Q: How does a nanobody grip a site made of loops, where aromatic and aliphatic side chains lie among charged ones and backbone groups that need hydrogen bonds? That is the problem posed by this DUF4326 domain-containing protein.

The target is: MKTRVVNLHVENYDIYIGRSRDGKDITNTRPTDKGWLGNPFTVKEYGRKGAIRKYKEVFYDKIEKDETFRYAVEQLKGKILGCFCKPKACHGDVIVEYLEE

The starting nanobody is: QVKLQQSGGGLVQPGGSLRLSCAASESIADIELPGWYRQAPGNQRELVATIDINRGTYYADSVKGRFTISRDNAKNTVYLQMNNLEPGDTAVYYCNLRRVIRGGLIDSYWGQGTQVTVSS

In silico complex, binder last:
């Protein structure tokens, strides 16, 4: 079963991948936290492509350097990831790219 | 375990209005995506409306403009205001609450169902 990202309003999902309500994201959390996969880079500041590119840099850096993060991300393979942004491109696409390559 | 108590359904004439309520046994302030679903006999359960924690909403095309979802965190209650009801809205309506928990996992809770019947 392939990992995919869905709009959480439209489809059922297993894992929320946005920021937490208090603004926690990939840079300031552990995998046990709500916002651990959230994108700190806003479309307003960086544009959609820029925000995704910057997320990809942080994501792959953590994959390389943080074994706990890498293991936790790998447990997401085959799960449905929920975010608010689909069908537009988003940081969830980076996660899927990693897990499905 | 969050328990959900639904109320507000019933029989109504076409063009009429009903307001459904879904009261939770616990605070809903941290509930990420309350929603309403419905199921007519012989059909699969279908999404009607959702409201996120920032009060962003989604509606199925068949109810857009006629139904309004809302949440009252002080009363731990989610509402569905249904206006200009049509016979095709006849179904059992279910509220659903989804809570994001540790690691982004989702806890999901369902109400018992409320019959809405729109007489033709």
């Amino acid at each position: 079963m392939k990992t995919r990202v869905v709009n959480l309003h439209v489809e059922n999902y297993d894992i929320y991948i946005g920021r937490s309500r208090d603004g926690k994201d990939i840079t300031n959390t552990r995998p046990t936290d709500k916002g651990w996969l959230g994108n700190p880079f806003t479309v307003k500041e960086y544009g959609r492509k820029g925000a995704i590119r910057k997320y990809k840099e942080v994501f792959y850096d953590k994959i390389e350097k943080d074994e706990t993060f890498r293991y936790a991300v790998e447990q997401l393979k085959g799960k449905i990831l929920g975010c608010f942004c689909k069908p537009k491109a988003c940081h969830g696409d980076v996660i899927v790219e990693y897990l499905e390559e | 375990q969050v328990k959900l108590q639904q109320s507000g359904g019933g029989l109504v004439q076409p063009g009429g209005s009903l307001r459904l309520s879904c009261a939770a046994s616990e605070s809903i302030a941290d509930i990420e995506l309350p929603g309403w679903y419905r199921q007519a006999p012989g059909n699969q359960r279908e999404l009607v409306a959702t409201i996120d924690i920032n009060r962003g909403t989604y509606y199925a095309d068949s109810v857009k403009g006629r139904f309004t979802i809302s949440r009252d965190n002080a009363k731990n209650t989610v509402y569905l205001q249904m206006n200009n009801l049509e016979p095709g809205d006849t179904a059992v309506y279910y509220c659903n609450l989804r809570r994001v928990i540790r690691g982004g996992l989702i806890d999901s809770y369902w109400g018992q169902g409320t019959q809405v019947t729109v007489s033709s």

A: It has to match shape and polarity together. All structures and binding effects here are a model's informed guesses, not measurements. Numbering is sequential along each chain, with no antibody scheme. Every edit is in the binder, and each mutant is compared with its parent, the best design so far.

Q: How does alanine 29 to leucine, with tyrosine 58 to phenylalanine, look for binding?

A: Unremarkable: predicted binding is about the same, so the parent stays. In CDR2, Phe58 rests against the target's His9 and Val10 just as tyrosine does, suggesting that the ring matters more than its hydroxyl. In CDR1, position 29 goes from grazing the target's Arg21 to making a backbone hydrogen bond with it, for no evident net benefit.

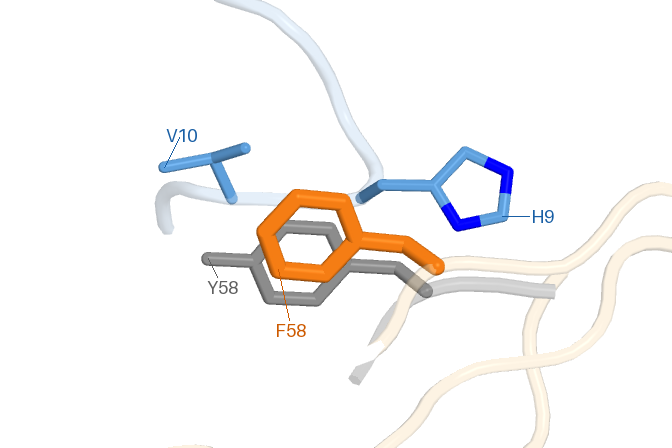
Tyrosine 58 to phenylalanine beside His9 and Val10, with the old side chain gray, the new one orange and target residues blue. Throughout, dashed lines are the polar contacts of just the one model drawn; the text goes by what most predictions agree on, which may be fewer bonds.

Q: Is binding preserved with leucine 33 to tyrosine and glycine 104 to methionine?

A: No, it is predicted to fall sharply. In the parent, Leu33 sits against the target's Leu8 and His9, while Gly104 in CDR3 shares a backbone hydrogen bond with the target's Tyr16. The mutant cannot be placed reliably. Both edits add bulk, so either could cause crowding.

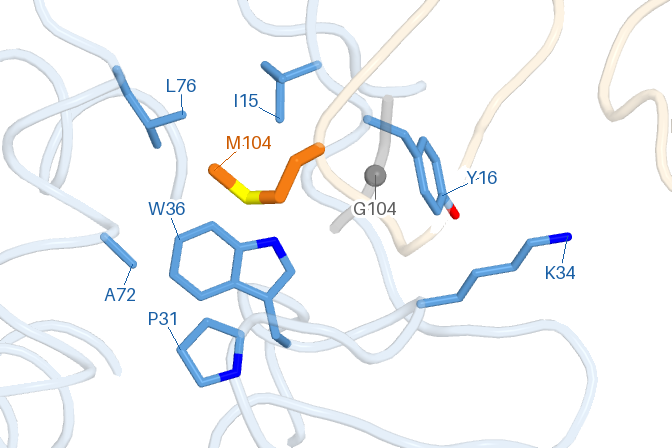
Glycine 104 to methionine, with target residues including Ile15, Tyr16 and Trp36.

Q: Is leucine 33 to tyrosine, with leucine 105 to serine, bad news for binding?

A: Yes, predicted binding suffers badly, and no dependable arrangement emerges. The parent's Leu105 makes a hydrophobic contact with the target's Ile15, which a small polar serine would probably struggle to replace. Tyr33 is now a repeat suspect, but it is not tested alone.

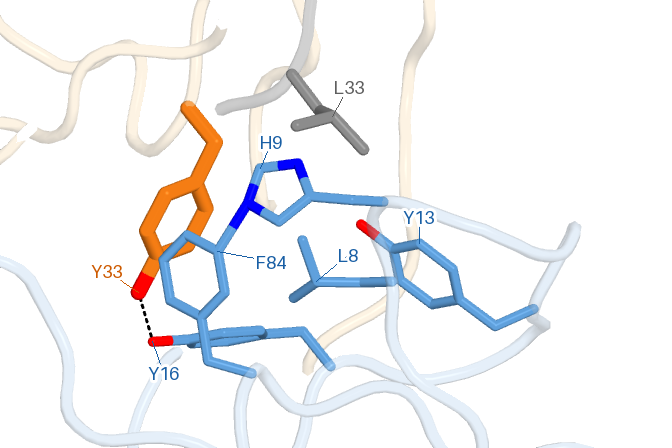
Leucine 33 to tyrosine, with target residues including Leu8, His9 and Tyr13.

Q: Is tyrosine 58 to glutamate predicted to improve on the parent?

A: No, it is a large step backward in the prediction. The ring that lies on the target's His9 and Val10 gives way to a flexible, charged side chain, and the binding mode becomes uncertain. Since phenylalanine appears tolerated, this patch probably wants a broad, largely nonpolar face.

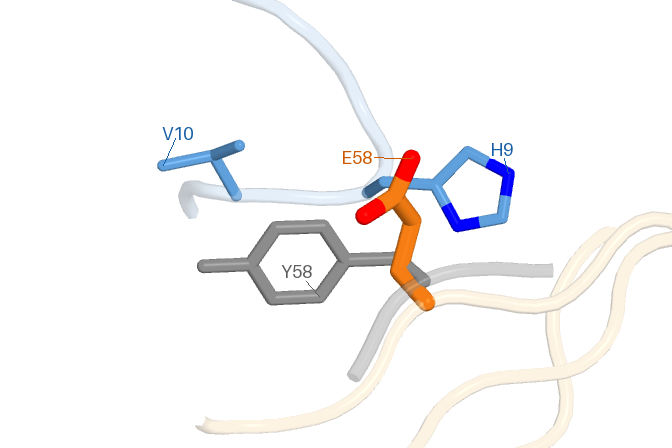
Tyrosine 58 to glutamate beside the target's His9 and Val10.

Q: What happens to binding with isoleucine 106 to leucine?

A: It is predicted to weaken. The parent's Ile106 leans on the target's Tyr13, while the mutant's contacts cannot be read with confidence. Leucine has the same size and similar hydrophobicity but branches farther from the backbone, so shape or backbone preference may be what counts.

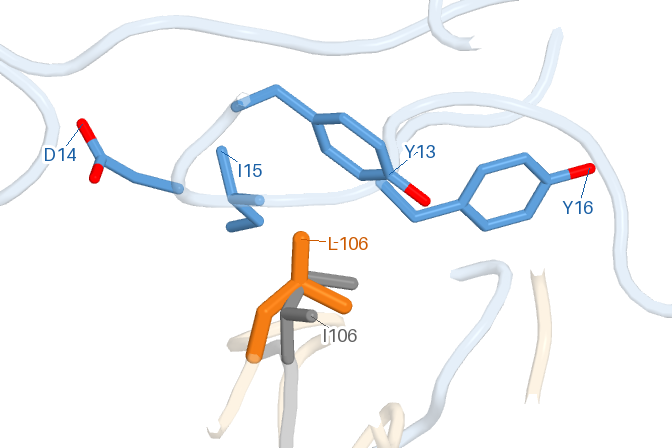
Isoleucine 106 to leucine near the target's Tyr13, Asp14, Ile15 and Tyr16.

Q: How does isoleucine 53 to serine, with leucine 105 to glycine, look?

A: Poor; modelled binding deteriorates. The parent's Ile53 touches the target's Arg21, and its Leu105 covers the target's Ile15. Both edits remove hydrocarbon, and glycine may also loosen CDR3. With no trustworthy structure for the mutant, the blame cannot be divided.

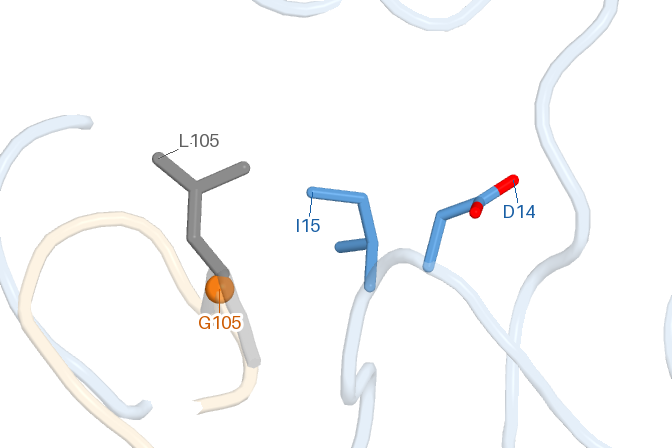
Leucine 105 to glycine beside the target's Asp14 and Ile15.

Q: Does binding survive aspartate 52 to asparagine plus arginine 102 to lysine?

A: It is greatly reduced in the prediction, and the placement is uncertain. The parent's Asp52 hydrogen-bonds to the target's His9 and nestles against that residue and Phe84. The binder's Arg102 only brushes the target's Thr32, making position 52 the likelier cause, though this pair cannot establish that.

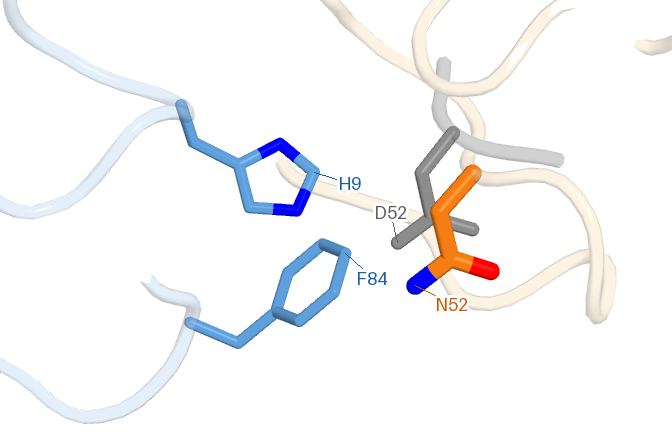
Aspartate 52 to asparagine beside the target's His9 and Phe84.

Q: Frankly, is glycine 104 to tryptophan, with isoleucine 106 to leucine, bad news?

A: Yes, computed binding suffers severely, with no convincing complex. The parent's Gly104 comes close enough to the target's Tyr16 for their backbones to bond, and an indole may obstruct that approach. Leu106, replacing the residue that meets the target's Tyr13, is already unfavorable alone, so tryptophan's share is uncertain.

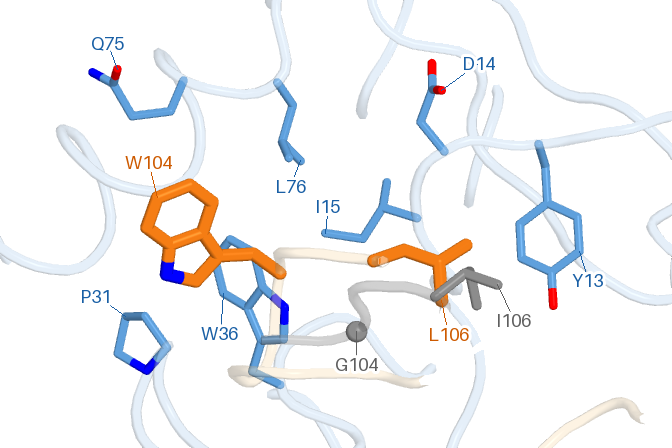
Glycine 104 to tryptophan and isoleucine 106 to leucine, with target residues including Tyr13, Ile15 and Trp36.

Q: Is aspartate 52 to asparagine by itself an improvement on the parent?

A: No, it is predicted to be a major step backward, even with the binder's Arg102 intact. The contacts with the target's His9 and Phe84 can no longer be assigned. Asparagine keeps the shape but loses the charge and swaps an acceptor oxygen for a donor group, so that histidine probably prefers a carboxylate partner.

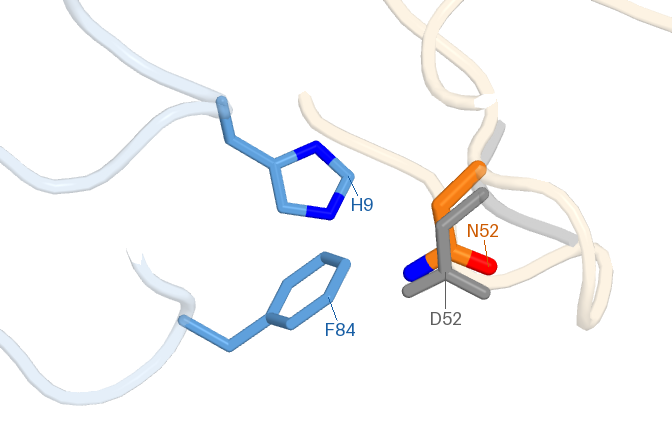
Aspartate 52 to asparagine, with the target's His9 and Phe84.

Q: What happens if we go with aspartate 52 to proline and isoleucine 101 to glutamate?

A: Predicted binding gets much weaker, and the mutant has no clear placement. Proline cannot supply aspartate's hydrogen bond to the target's His9, and it constrains the backbone. The parent's Ile101 just grazes the target's Lys34; any attraction a glutamate adds there fails to rescue the pair.

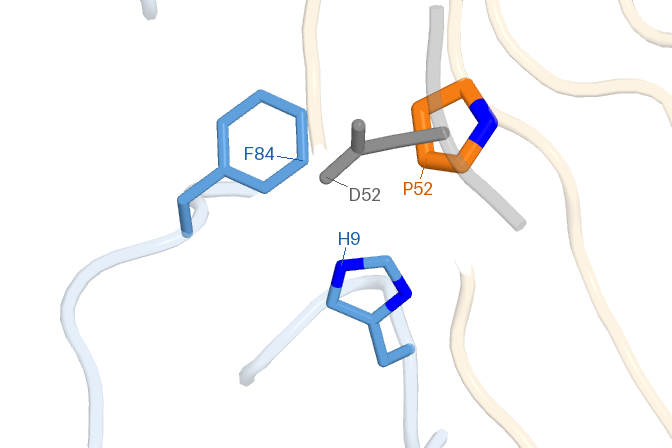
Aspartate 52 to proline beside the target's His9 and Phe84.

Q: How does threonine 50 to histidine look for binding?

A: Very poor; binding is expected to deteriorate steeply. The parent's Thr50 is another hydrogen-bond partner for the target's His9. An imidazole can form such bonds too, but is probably too large to reproduce threonine's geometry. The mutant's structure is too uncertain to confirm that.

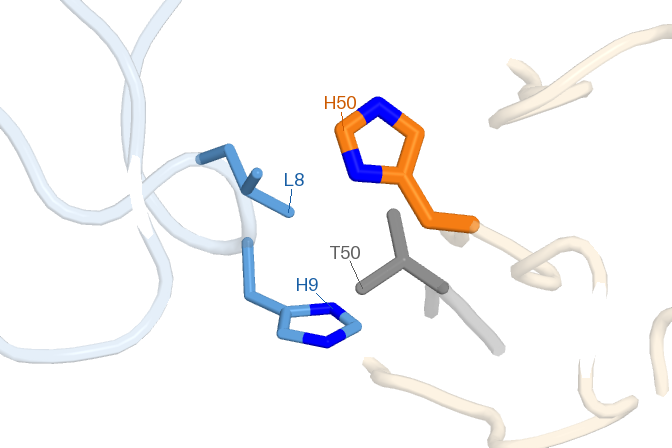
Threonine 50 to histidine near the target's Leu8 and His9.

Q: Is binding preserved with leucine 33 to isoleucine and leucine 105 to proline?

A: No, it is heavily reduced in the model, leaving no reliable contacts to inspect. Different branching at position 33 may spoil the fit against the target's Leu8 and His9. Proline replaces the leucine lying on the target's Ile15 and could distort the neighboring backbone pairing. Either might be responsible.

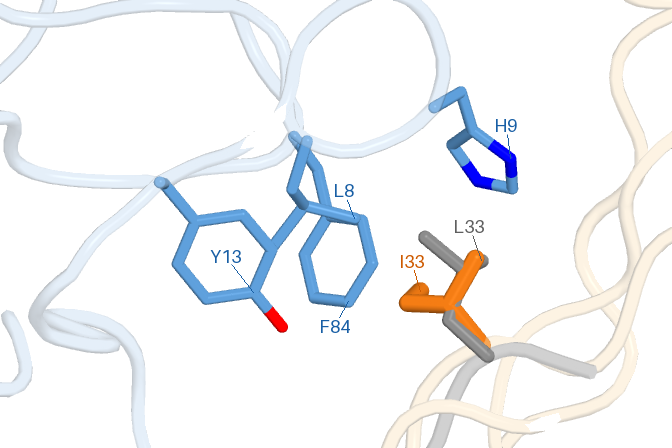
Leucine 33 to isoleucine among the target's Leu8, His9, Tyr13 and Phe84.

Q: Is isoleucine 51 to phenylalanine, with valine 100 to glutamate, bad news?

A: Yes, predicted binding suffers, and the docking becomes doubtful. The parent's Val100 lies against the target's Tyr16 and Lys34. Glutamate might seem suited to lysine, but this contact may depend on the aromatic ring and lysine's hydrocarbon stem. The binder's Ile51 hardly reaches the target's His9, although phenylalanine there could disturb the nanobody's own packing.

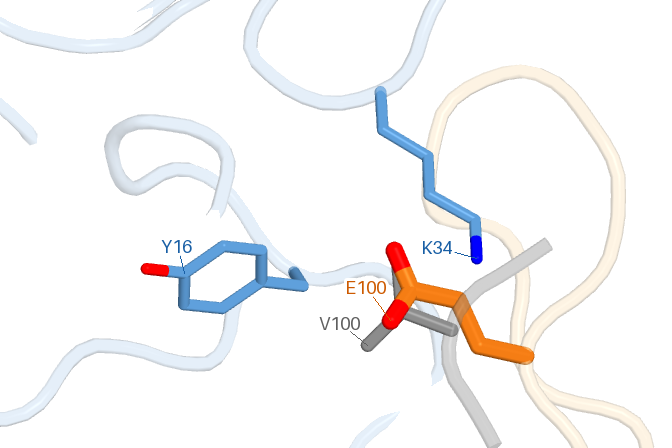
Valine 100 to glutamate beside the target's Tyr16 and Lys34.

Q: Is isoleucine 53 to alanine an improvement on the parent?

A: Yes, a predicted improvement, and this mutant becomes the parent. Ala53 contacts the target's Arg21, as isoleucine does, so the contacts alone do not explain the gain. Perhaps a methyl group leaves the long arginine more room.

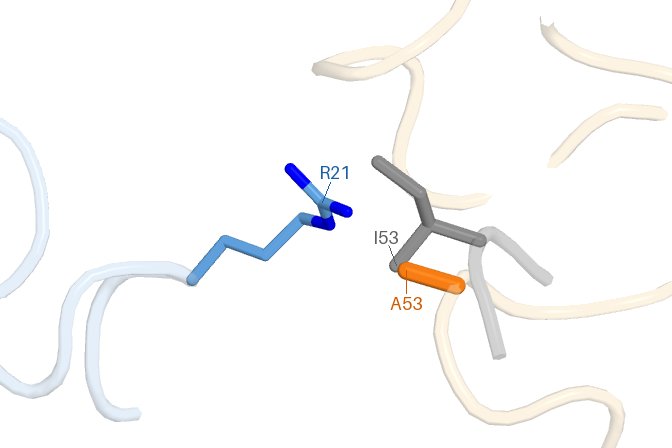
Isoleucine 53 to alanine beside the target's Arg21.

Q: What happens with glutamate 32 to leucine and arginine 102 to serine?

A: Modelled binding gets weaker, so neither edit is kept. The parent's Glu32 has no consistent target contact, whereas Leu32 reaches the target's Tyr13, Tyr16 and Phe84. Meanwhile Arg102, which in this parent rests on the target's Thr32, becomes a serine that scarcely meets it. That loss, or the removal of either charge, may outweigh the new hydrophobic contact.

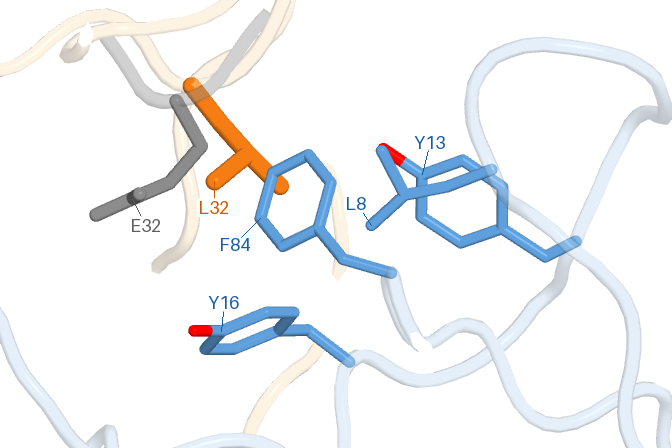
Glutamate 32 to leucine among the target's Leu8, Tyr13, Tyr16 and Phe84.

Q: How does arginine 98 to lysine, with leucine 105 to valine, look?

A: Promising: predicted binding improves, and both edits join Ala53 in the parent. Arg98 hydrogen-bonds to the target's Asn12 in the starting design, but only skims that region once Ala53 is present. Lys98 makes the bond and settles against the target's Asn12 and Tyr13. Val105 touches the target's Ile15 more lightly than leucine does.

Elsewhere, the binder's Asp30 gains contact with the target's Arg21, and its Ile31 with the target's Tyr16 and Lys34. The smaller side chains may let the loops seat better, but neither edit can be credited alone.

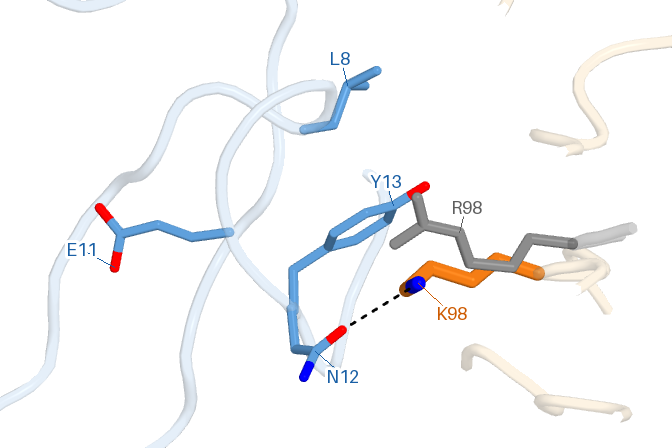
Arginine 98 to lysine near the target's Leu8, Glu11, Asn12 and Tyr13.

Q: Is binding preserved with alanine 29 to valine and valine 100 to leucine?

A: No, it is predicted to drop a long way. Position 29 keeps its backbone hydrogen bond to the target's Arg21, and Leu100 still meets the target's Tyr16 and Lys34. However, the binder's Asp30 loses its contact with that arginine and its salt bridge to that lysine, and its Ile31 leaves the tyrosine.

New links form from the binder's Glu32 to the target's Arg21, and from its Tyr37 to the target's Asn12, but apparently do not compensate. The extra bulk may displace CDR1.

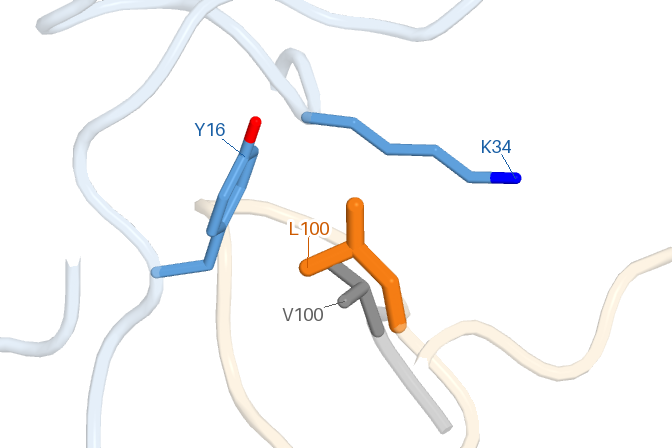
Valine 100 to leucine beside the target's Tyr16 and Lys34.

Q: Is alanine 29 to aspartate, with isoleucine 101 to serine, bad news?

A: No, good news: predicted binding rises, and this becomes the parent. Position 29 trades its backbone bond to the target's Arg21 for a salt bridge with the target's Lys34, while the binder's Asp30 gives up its own bridge. Ser101, like isoleucine, only grazes that lysine.

The binder's Val100 gains a backbone hydrogen bond to the same lysine, and its Val105 closes onto the target's Ile15, although its Leu33 and Ala53 lose contact with the target's Tyr13 and Arg21, respectively. Better organization around the lysine is a plausible explanation, with credit belonging to the pair.

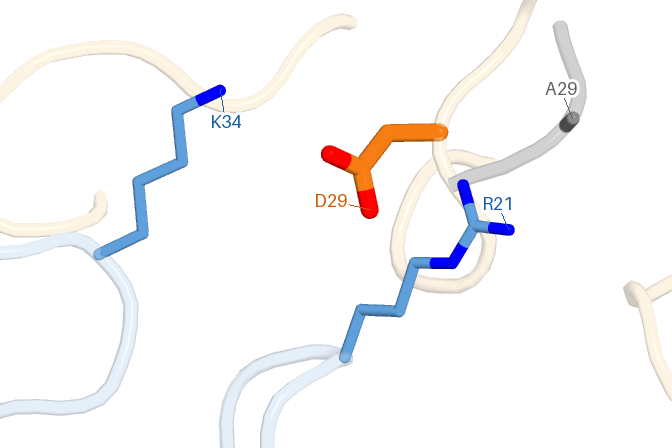
Alanine 29 to aspartate near the target's Arg21 and Lys34.

Q: Is leucine 33 to isoleucine, with tyrosine 58 to glutamate, an improvement on this parent?

A: No, it is a large predicted step backward, and the parent stays. The edits alter the binder's contacts with the target's Leu8, His9 and Val10, and no credible arrangement results. Glu58 is very unfavorable alone in the starting design and could account for this, so the effect of Ile33 remains unresolved.

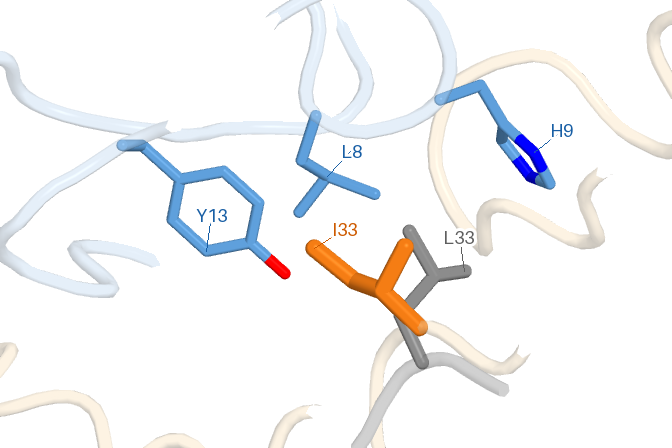
Leucine 33 to isoleucine, laid onto the parent's pose, near the target's Leu8, His9 and Tyr13.

Q: Which design comes out best overall?

A: The one carrying alanine 29 to aspartate, isoleucine 53 to alanine, arginine 98 to lysine, isoleucine 101 to serine and leucine 105 to valine. It is predicted to bind far better than the start, with a confidently modelled interface.

Its sequence is: QVKLQQSGGGLVQPGGSLRLSCAASESIDDIELPGWYRQAPGNQRELVATIDANRGTYYADSVKGRFTISRDNAKNTVYLQMNNLEPGDTAVYYCNLKRVSRGGVIDSYWGQGTQVTVSS

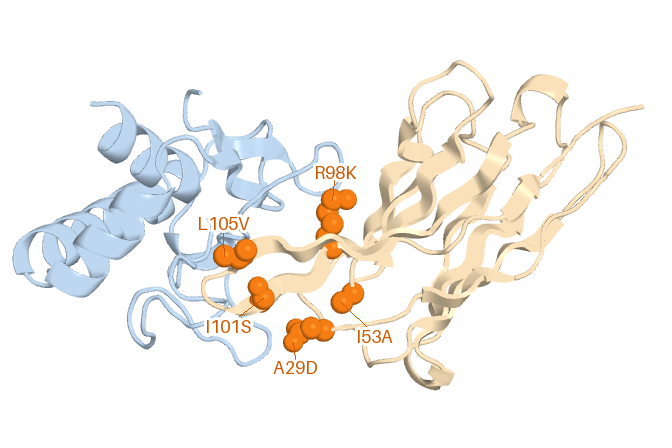
The whole final complex, with the target pale blue, the binder pale orange and side chains that differ from the start as orange spheres.

Q: What does this target want from a binder?

A: The predictions favor a precise setting for the target's His9: a small hydrogen-bonding Thr50, a carboxylate at Asp52 and an aromatic ring at binder position 58, each supported by a single edit. The binder's Leu33 completes the patch, though its evidence comes only from paired edits.

In CDR3, they favor keeping Gly103, Gly104 and Ile106, whose backbones bond to those of the target's Thr32, Tyr16 and Asp14, respectively. Isoleucine beats leucine at 106, and compact valines at 100 and 105 supply hydrophobic contact. Around this core, the favored binder has a small Ala53, Lys98 reaching the target's Asn12, and Asp29 pairing with the target's Lys34.

The predictions argue against removing the charge at binder position 52, putting histidine at 50 or replacing the ring at 58 with an acid. More tentatively, they disfavor extra bulk at 33, 100 or 104, glutamate at 100, and serine, glycine or proline at 105. Overall, they favor close fit and well-placed polar partners over simply adding hydrophobic surface.